# Recognition of a helix-and-strand surface on a streptococcal DUF4176 protein

A site built from both helices and strands poses a double chemical problem. Its nonpolar side chains need a partner of complementary shape to shield them from water, while its exposed backbone needs hydrogen-bond partners at the proper distance and angle. The DUF4176 domain-containing protein from Streptococcus presented such a site to a 126-residue nanobody.

Target sequence: MSETLLPMGTVVKLKDQTELIIIGRGSLVEQNQELVYFEYTSVLVPTGYQQADQLYFFNNSDIREVVFMGYKNDAEIEFESNFYQLVKKAGFKKGVTEL

Starting nanobody: QVQLVESGGGLVQAGGSLRLSCAASGRTDWIYAIGWFRQAPGKEREIVGAIYWGSGNTYYADSVRGRVTISRDYAQNTVYLQMNSLKPEDTAVYYCAAVDLLLQGNISYERVYLYWGQGTQVTVSS

Predicted complex (target, then binder):
């Protein structure tokens, strides 16, 4: 479903073949002088996180393939169940990935 | 789902000091950061500084650097703004605000703060 949030640690390939591991969800980013949200914050596989300029932001619509599904516990389920309601209430537009 | 209440405002002489408190309640486990903002009459609201909830790392705006300290009391879910060497231009309504852990961003941007207190007045007389 388009409003399903993938869990932490999920590995995806994007439509441009970039391979990323999800390390965060729900990021507000300035794009074209507007504050927009992205569903996922990630880093390259296998390089990982060394510093902030290595972060990649993307959305469900950018995903070509889920390579590995991350772990879900009760806290992860609670995060997923609240995220889209919060975003809708806050009124931010979804960002567009420049692929 | 986070409630914030400021306290500690009042009248203070120039050169004096004041400590403001921001008490957080409700879903405090989902706080990413607490920020302090102020709005002088006829001016836009501006950030004073912020504290990351988890790490305790702080950010301060240039306009107050060296004169303010933000700290957290972990036991009481309370954040403090200590202001020293107060000037008449520090007169404003001071607000605390929270960034939700579910939707994070650059804590210097006012728009990333989703929960706001009612404000407390600080008046600095000459």
């Amino acid at each position: 479903m388009s409003e399903t949030l993938l869990p932490m640690g999920t590995v995806v390939k994007l439509k441009d073949q970039t391979e990323l591991i999800i390390i965060g969800r729900g990021s507000l980013v300035e794009q074209n002088q507007e504050l927009v949200y992205f569903e996922y914050t990630s880093v390259l596989v296998p390089t990982g996180y060394q510093q902030a300029d290595q972060l990649y932001f993307f959305n469900n619509s950018d995903i070509r393939e889920v390579v590995f599904m991350g772990y879900k516990n009760d806290a992860e389920i609670e995060f997923e169940s609240n995220f889209y309601q919060l975003v809708k209430k806050a009124g931010f537009k979804k960002g567009v990935t420049e692929l | 789902q986070v409630q914030l209440v400021e306290s500690g405002g009042g009248l203070v002489q120039a050169g004096g000091s004041l400590r403001l408190s921001c008490a957080a309640s409700g879903r405090t486990d989902w706080i990413y950061a607490i920020g302090w903002f102020r709005q002088a009459p006829g001016k836009e609201r501006e950030i004073v500084g912020a504290i990351y909830w988890g790490s305790g790392n702080t950010y301060y705006a240039d306009s107050v650097r060296g004169r303010v300290t933000i700290s957290r009391d972990y036991a009481q879910n309370t954040v403090y703004l200590q202001m020293n060497s107060l000037k008449p231009e520090d007169t404003a309504v001071y607000y605390c605000a929270a960034v939700d852990l579910l939707l994070q961003g650059n804590i210097s941007y006012e728009r990333v703060y989703l929960y706001w207190g009612q404000g407390t007045q600080v008046t600095v007389s000459s």

Every structure described here, and every gain, loss or lack of change in binding, was computed rather than measured. Residues are numbered sequentially along each chain, without an antibody numbering scheme. A script chose the substitutions and applied them to the best design so far.

## CDR3 between the helix and the strands

The first design carried L101→F in CDR3, where the binder's leucine only grazed target F79. Its affinity was estimated to be close to that of the starting nanobody. The phenylalanine also just brushed F79, so its extra surface probably went unused, and the substitution was not kept.

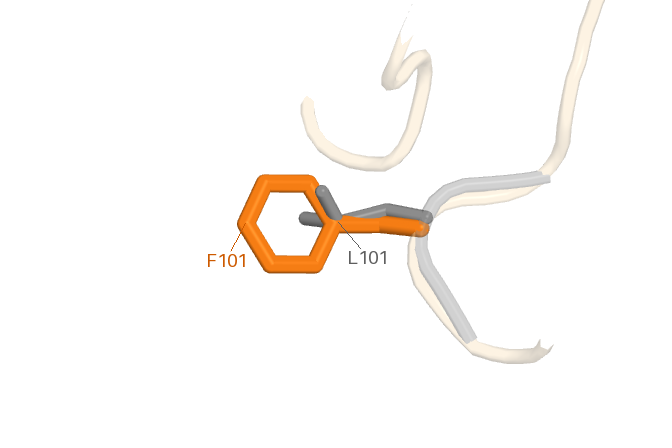
L101→F, with the old side chain gray and the new one orange; target residues, blue in the close-ups, were too distant to be drawn here. The close-ups each come from a single predicted structure, whose polar contacts are dashed; a bond that most other predictions lack is treated as absent in the text.

In L103→F/Y109→N/Y115→K, the replaced leucine had rested against target G26, L28, V87 and F92. Binder Y109 had hydrogen-bonded to target E30 and lain against L35, while binder Y115 skimmed target L86. The prediction was a far worse binder. No reliable bound structure emerged, so the loss could not be assigned to any one substitution.

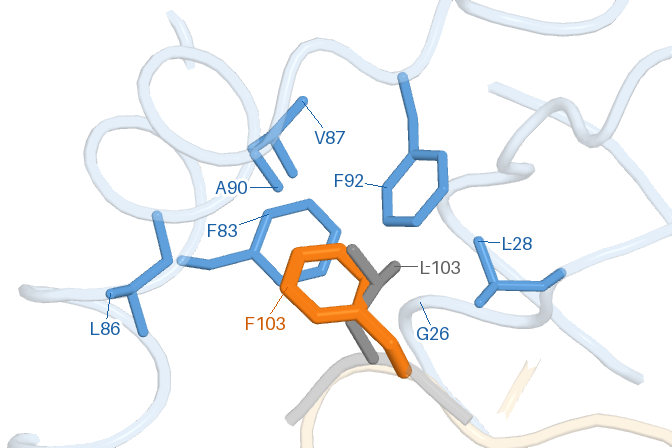
L103→F among target G26, L28, F83, L86, V87 and F92.

W30→M/L103→Y/R111→F altered the same leucine, along with binder W30 in CDR1, which touched target E78, and binder R111, which lay against target L35. In this variant, the modelled interaction was greatly weakened, and its geometry was uncertain. Both designs with a ring at position 103 had now fared badly, which suggested limited room there, although neither isolated that change.

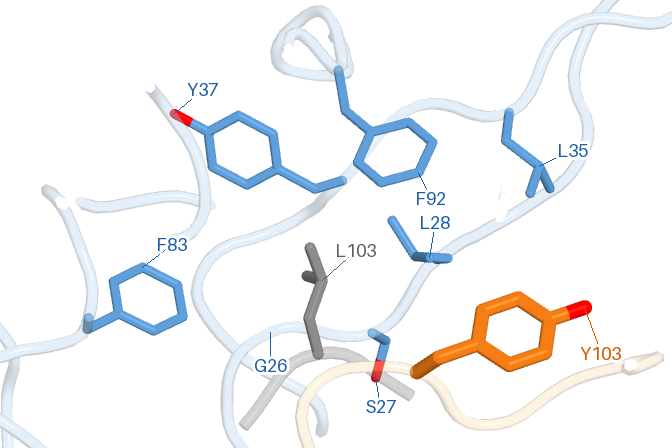
L103→Y near target G26, S27, L28, Y37, F83 and F92.

R111→Y changed only the binder arginine beside target L35. The interaction was predicted to lose much of its strength against the starting design, and no dependable complex was obtained. A rigid, neutral ring may have been a poor replacement for a flexible, positively charged chain that could lie along a leucine with target E30 nearby.

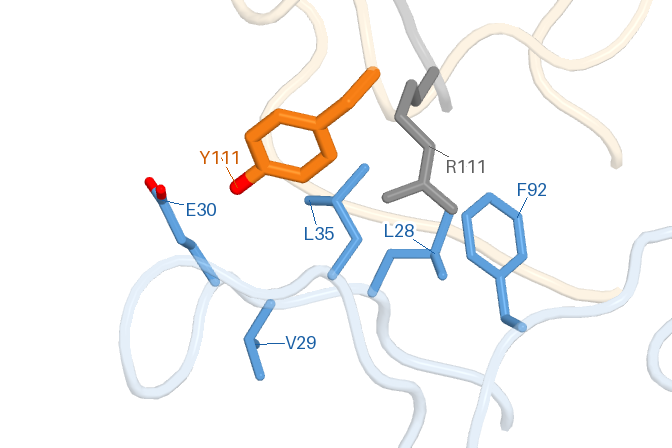
R111→Y beside target L28, V29, E30, L35 and F92.

L101→F/L102→P/G105→Y replaced binder L102, which sat against target F79, N82 and L86, together with L101 and G105, which lightly touched target F79 and L28 respectively. Binding was computed to be far weaker than at the start, with no trustworthy placement of the nanobody. Since L101→F alone had been neutral, suspicion fell on the other substitutions. Proline restricts the backbone and glycine permits unusual turns, so either change could have distorted the loop.

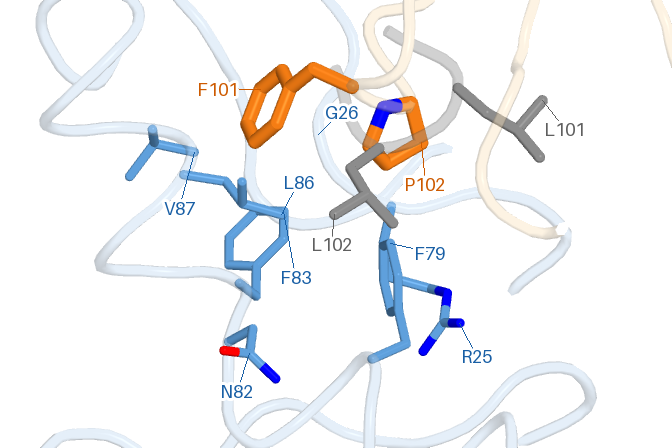
L102→P and L101→F with target R25, G26, F79, N82, F83 and L86.

## The strand edge and the flanking contacts

W30→Y/Q104→K/Y109→N was also made on the starting nanobody. Binder W30 had touched target E78, binder Q104 had paired its backbone with those of target G26 and L28, and binder Y109 had engaged target E30 and L35. The variant's affinity was estimated to be higher, and it became the best design so far.

The new Y30 lay against target N82 and hydrogen-bonded to it. Binder K104 kept the backbone pairing and added hydrogen bonds to the main chain of target R25 and G26, while N109 gave up the bond to target E30 and scarcely reached L35. Lysine's ammonium group suits exposed carbonyl oxygens and may have contributed, but the gain belonged to the three substitutions together.

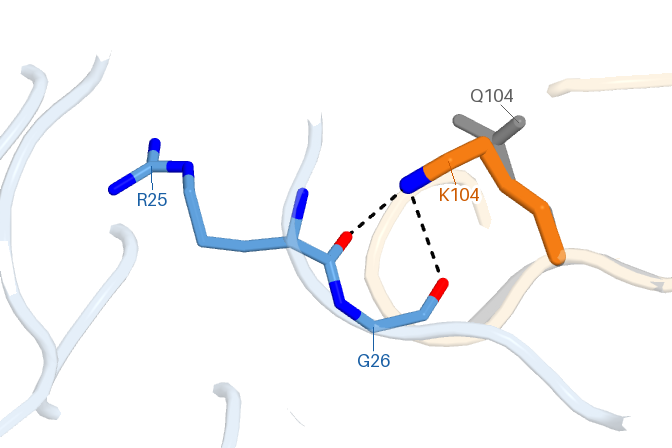
Q104→K next to target R25 and G26.

On this new background, L114→V shortened a CDR3 side chain that spanned target L86 and F92. The result was a much poorer predicted binder. Valine retained F92 but lost L86. Binder L103 now touched that target leucine, and binder K104 lost its bond to the backbone of target R25. Valine is nonpolar too, so the likely deficit was reach.

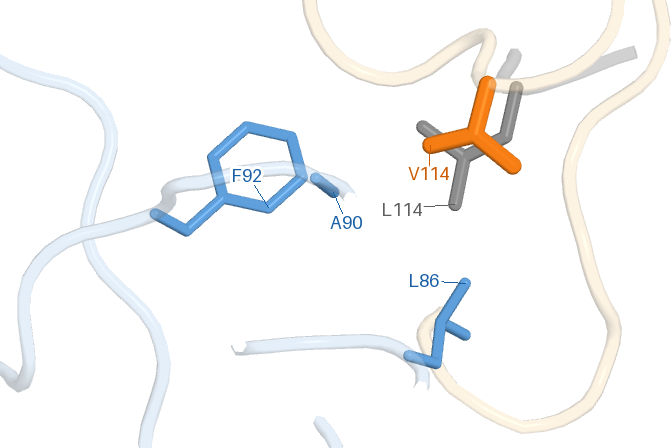
L114→V facing target L86, A90 and F92.

Y30→W/Y32→W/L101→V replaced the binder tyrosine bonded to target N82, another CDR1 tyrosine with no persistent target contact, and the leucine that grazed target F79. In this variant, the computed interaction was strengthened, and all three substitutions were carried forward. The restored W30 lay against target E78 and N82, W32 still had no lasting contact, and V101 only brushed target R25 and F79. These contacts did not readily explain the gain, which may have involved the shape of the loops.

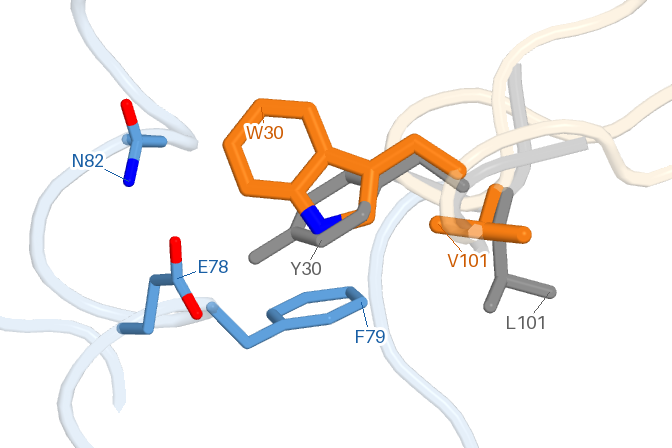
Y30→W and L101→V near target E78, F79 and N82.

V112→L lengthened a CDR3 residue that rested on target L28. The interaction was expected to lose considerable strength against the best design so far, and the complex could not be modelled with confidence. The compact, β-branched valine may have fitted a tight space or supported the local backbone in a way that leucine could not.

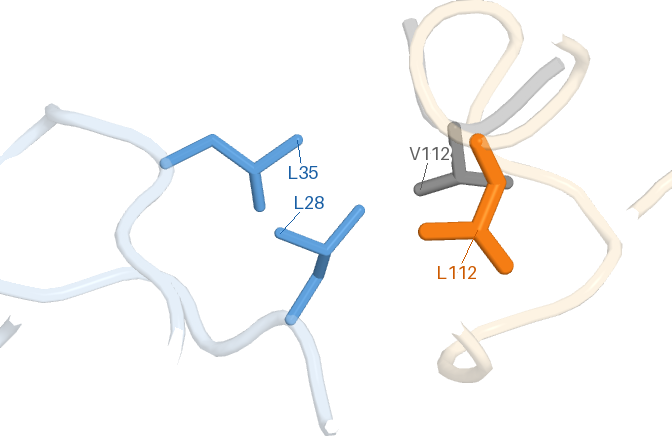
V112→L beside target L28 and L35.

Y115→W enlarged a binder ring that made only glancing contact with target L86. Predicted binding was essentially unchanged, and the tyrosine stayed. Tryptophan did settle against L86, but the added contact apparently brought too little to matter.

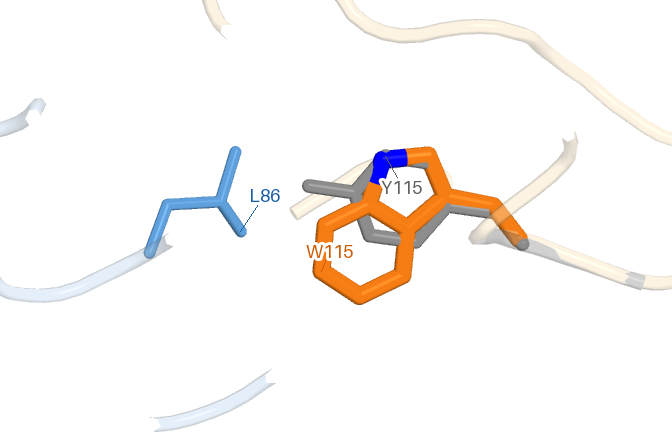
Y115→W next to target L86.

## The nonpolar middle of CDR3

L102→P/K104→Q/L114→A involved several parts of the site. Binder L102 had covered target F79, N82 and L86, binder K104 had bonded to the backbone of target R25, G26 and L28, and binder L114 had touched target L86, A90 and F92. Affinity was estimated to be far lower than that of the best design so far. No reliable structure was available, but the loss was consistent with the earlier designs that put proline at 102 or shortened 114.

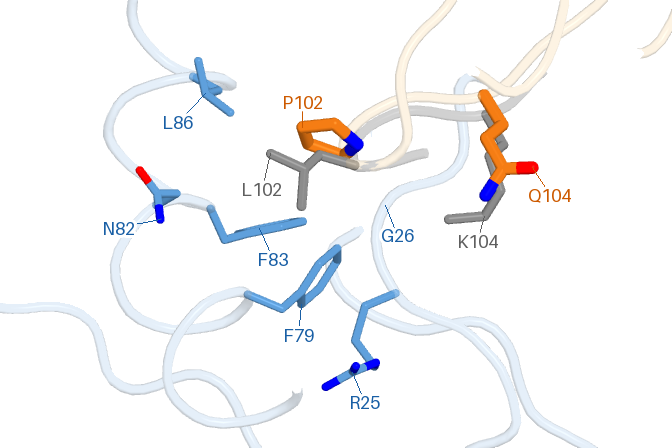
L102→P and K104→Q with target R25, G26, F79, N82, F83 and L86.

D100→T/L102→M/L103→N replaced the binder aspartate beside target L86, the leucine on the target helix, and the leucine among target G26, L28, V87 and F92. The prediction was a far weaker binder, with no well-defined bound arrangement. Burying asparagine's polar amide among nonpolar groups would probably have been costly, although the other substitutions could also have contributed.

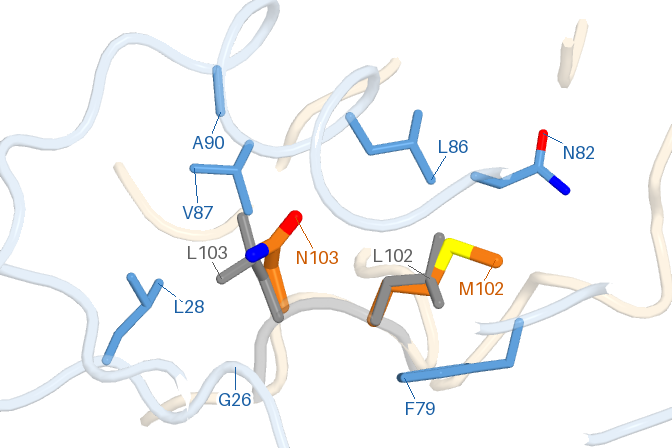
L102→M and L103→N among target G26, L28, F79, N82, L86 and V87.

L102→F/L103→F/G105→D put rings in place of those same two leucines and a carboxylate at the glycine that skimmed target L28. In this variant, the predicted interaction was severely weakened, and its contacts could not be established. Crowding at 103 and lost backbone freedom at 105 were both plausible, but this design could not separate the three changes.

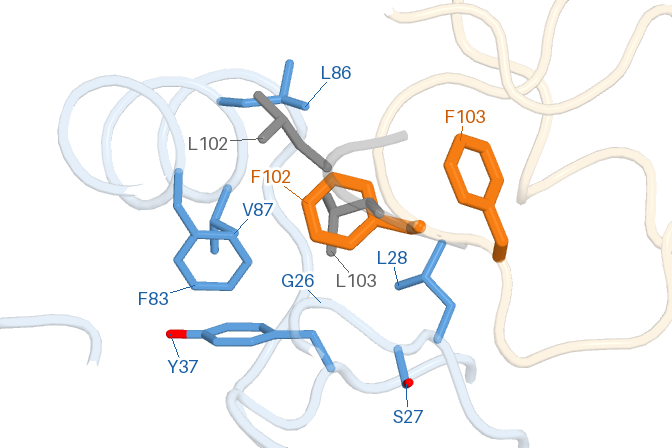
L103→F and L102→F, with the variant superimposed on the earlier design's pose, near target G26, L28, Y37, F83, L86 and V87.

V101→L/L103→V/R111→V altered binder V101, in light contact with target R25 and F79, binder L103, lodged against target G26, L28, V87 and F92, and binder R111, alongside target L35. The interaction was computed to lose much of its strength, again without a credible bound structure. Leucine at 101 had been tolerated in earlier designs, so the shorter side chains at 103 and 111 seemed the likelier causes.

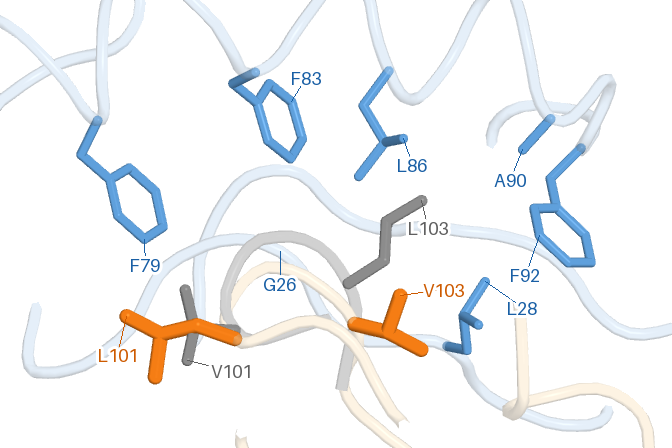
L103→V and V101→L, with the variant superimposed on the earlier design's pose, near target G26, L28, F79, F83, L86 and F92.

## The face of the helix

W30→Y changed only the CDR1 tryptophan lying against target E78 and N82. Binding was predicted to be about the same as in the best design so far, and tryptophan was retained. Tyrosine touched and hydrogen-bonded to target N82, while binder L102 gained target F83 and binder L114 lost target A90. Either ring apparently served, which suggested that the earlier gains involving position 30 owed more to the accompanying substitutions.

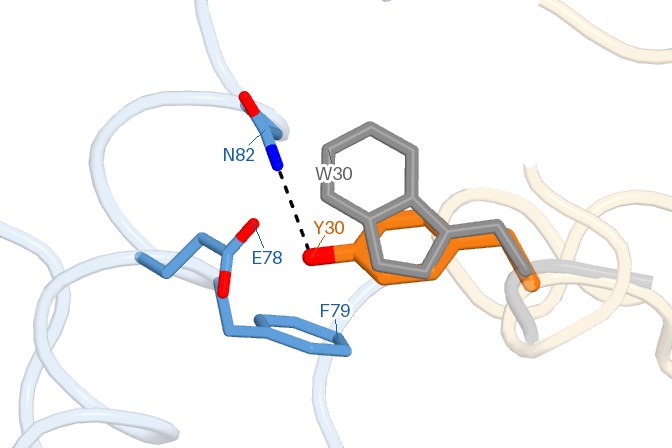
W30→Y beside target E78, F79 and N82.

L102→F, now on its own, replaced the binder leucine on target F79, N82 and L86. The variant's affinity was estimated to be higher than that of the best design so far, and the substitution was kept. Phenylalanine preserved those contacts and also reached target F83, probably because its broad ring better matched this aromatic stretch of helix.

Nearby, binder V101 settled against target F79, and binder W30 exchanged target E78 for L86. The predicted gain survived the loss of contact between binder D100 and target L86 and between binder L103 and target G26, as well as the approach of binder D29 to the similarly charged target E78. In hindsight, the loss with L102→F/L103→F/G105→D probably arose from the other substitutions or from the combination.

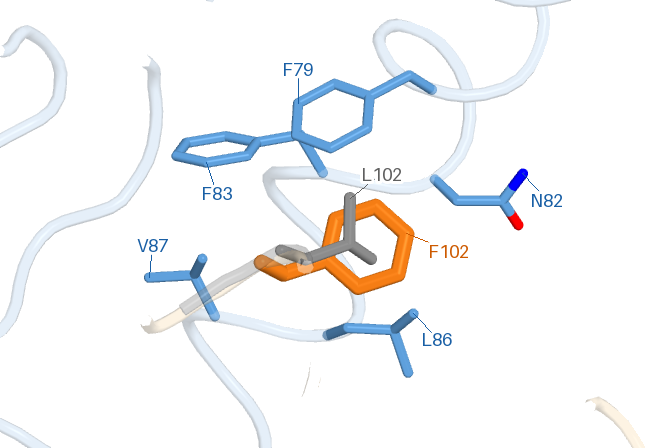
L102→F against target F79, N82, F83, L86 and V87.

F102→T/K104→I/R111→L replaced that ring, the lysine bonded to the backbone of target R25, G26 and L28, and the arginine on target L35. The outcome was a much worse predicted binder. Threonine still touched target F79, F83 and L86 but lost N82. Isoleucine kept the backbone pairing but could not supply lysine's side-chain hydrogen bonds, and L111 merely grazed target L35 and F92. Binder D29 no longer lay close to target E78, but any relief was presumably outweighed by the thinner packing and lost bonds.

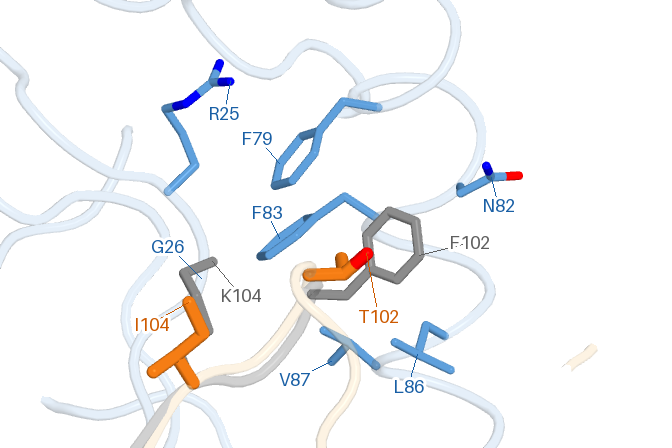
F102→T and K104→I with target R25, G26, F79, N82, F83 and L86.

## The whole interface

The best design overall was the one produced by the single L102→F substitution. It differed from the starting nanobody by Y32→W/L101→V/L102→F/Q104→K/Y109→N and was predicted to bind far better.

Final nanobody: QVQLVESGGGLVQAGGSLRLSCAASGRTDWIWAIGWFRQAPGKEREIVGAIYWGSGNTYYADSVRGRVTISRDYAQNTVYLQMNSLKPEDTAVYYCAAVDVFLKGNISNERVYLYWGQGTQVTVSS

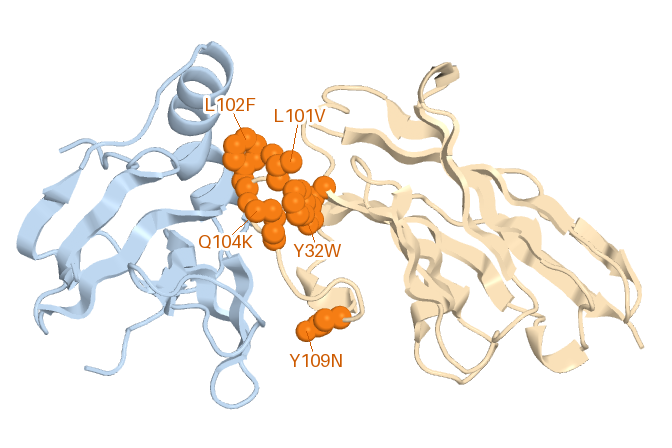
The final complex, with the target pale blue, the binder pale orange and the side chains that differ from the start shown as orange spheres.

The predictions favored a CDR3 that combined nonpolar packing with backbone recognition. At binder position 102, phenylalanine was preferred over leucine against target F79, N82, F83 and L86. Binder L103 bridged target L28, Y37, V87 and F92, and every design that made it aromatic, smaller or polar fared badly, though always with other changes present. Position 104 paired with the target's strand edge through its backbone, and lysine there added side-chain hydrogen bonds.

Around this core, single substitutions favored binder R111 over tyrosine beside target L35, V112 over leucine on target L28, and L114 over valine near target F92. In CDR1, position 30 accepted tryptophan or tyrosine, and binder R27 formed a salt bridge with target E78 in the final model, although its contribution was never tested. Larger rings at binder positions 101 and 115 brought no predicted benefit. The predictions argued for avoiding a ring at 111, a longer chain at 112 or a shorter one at 114 and, less directly, proline at 102 or any replacement of binder L103 or G105.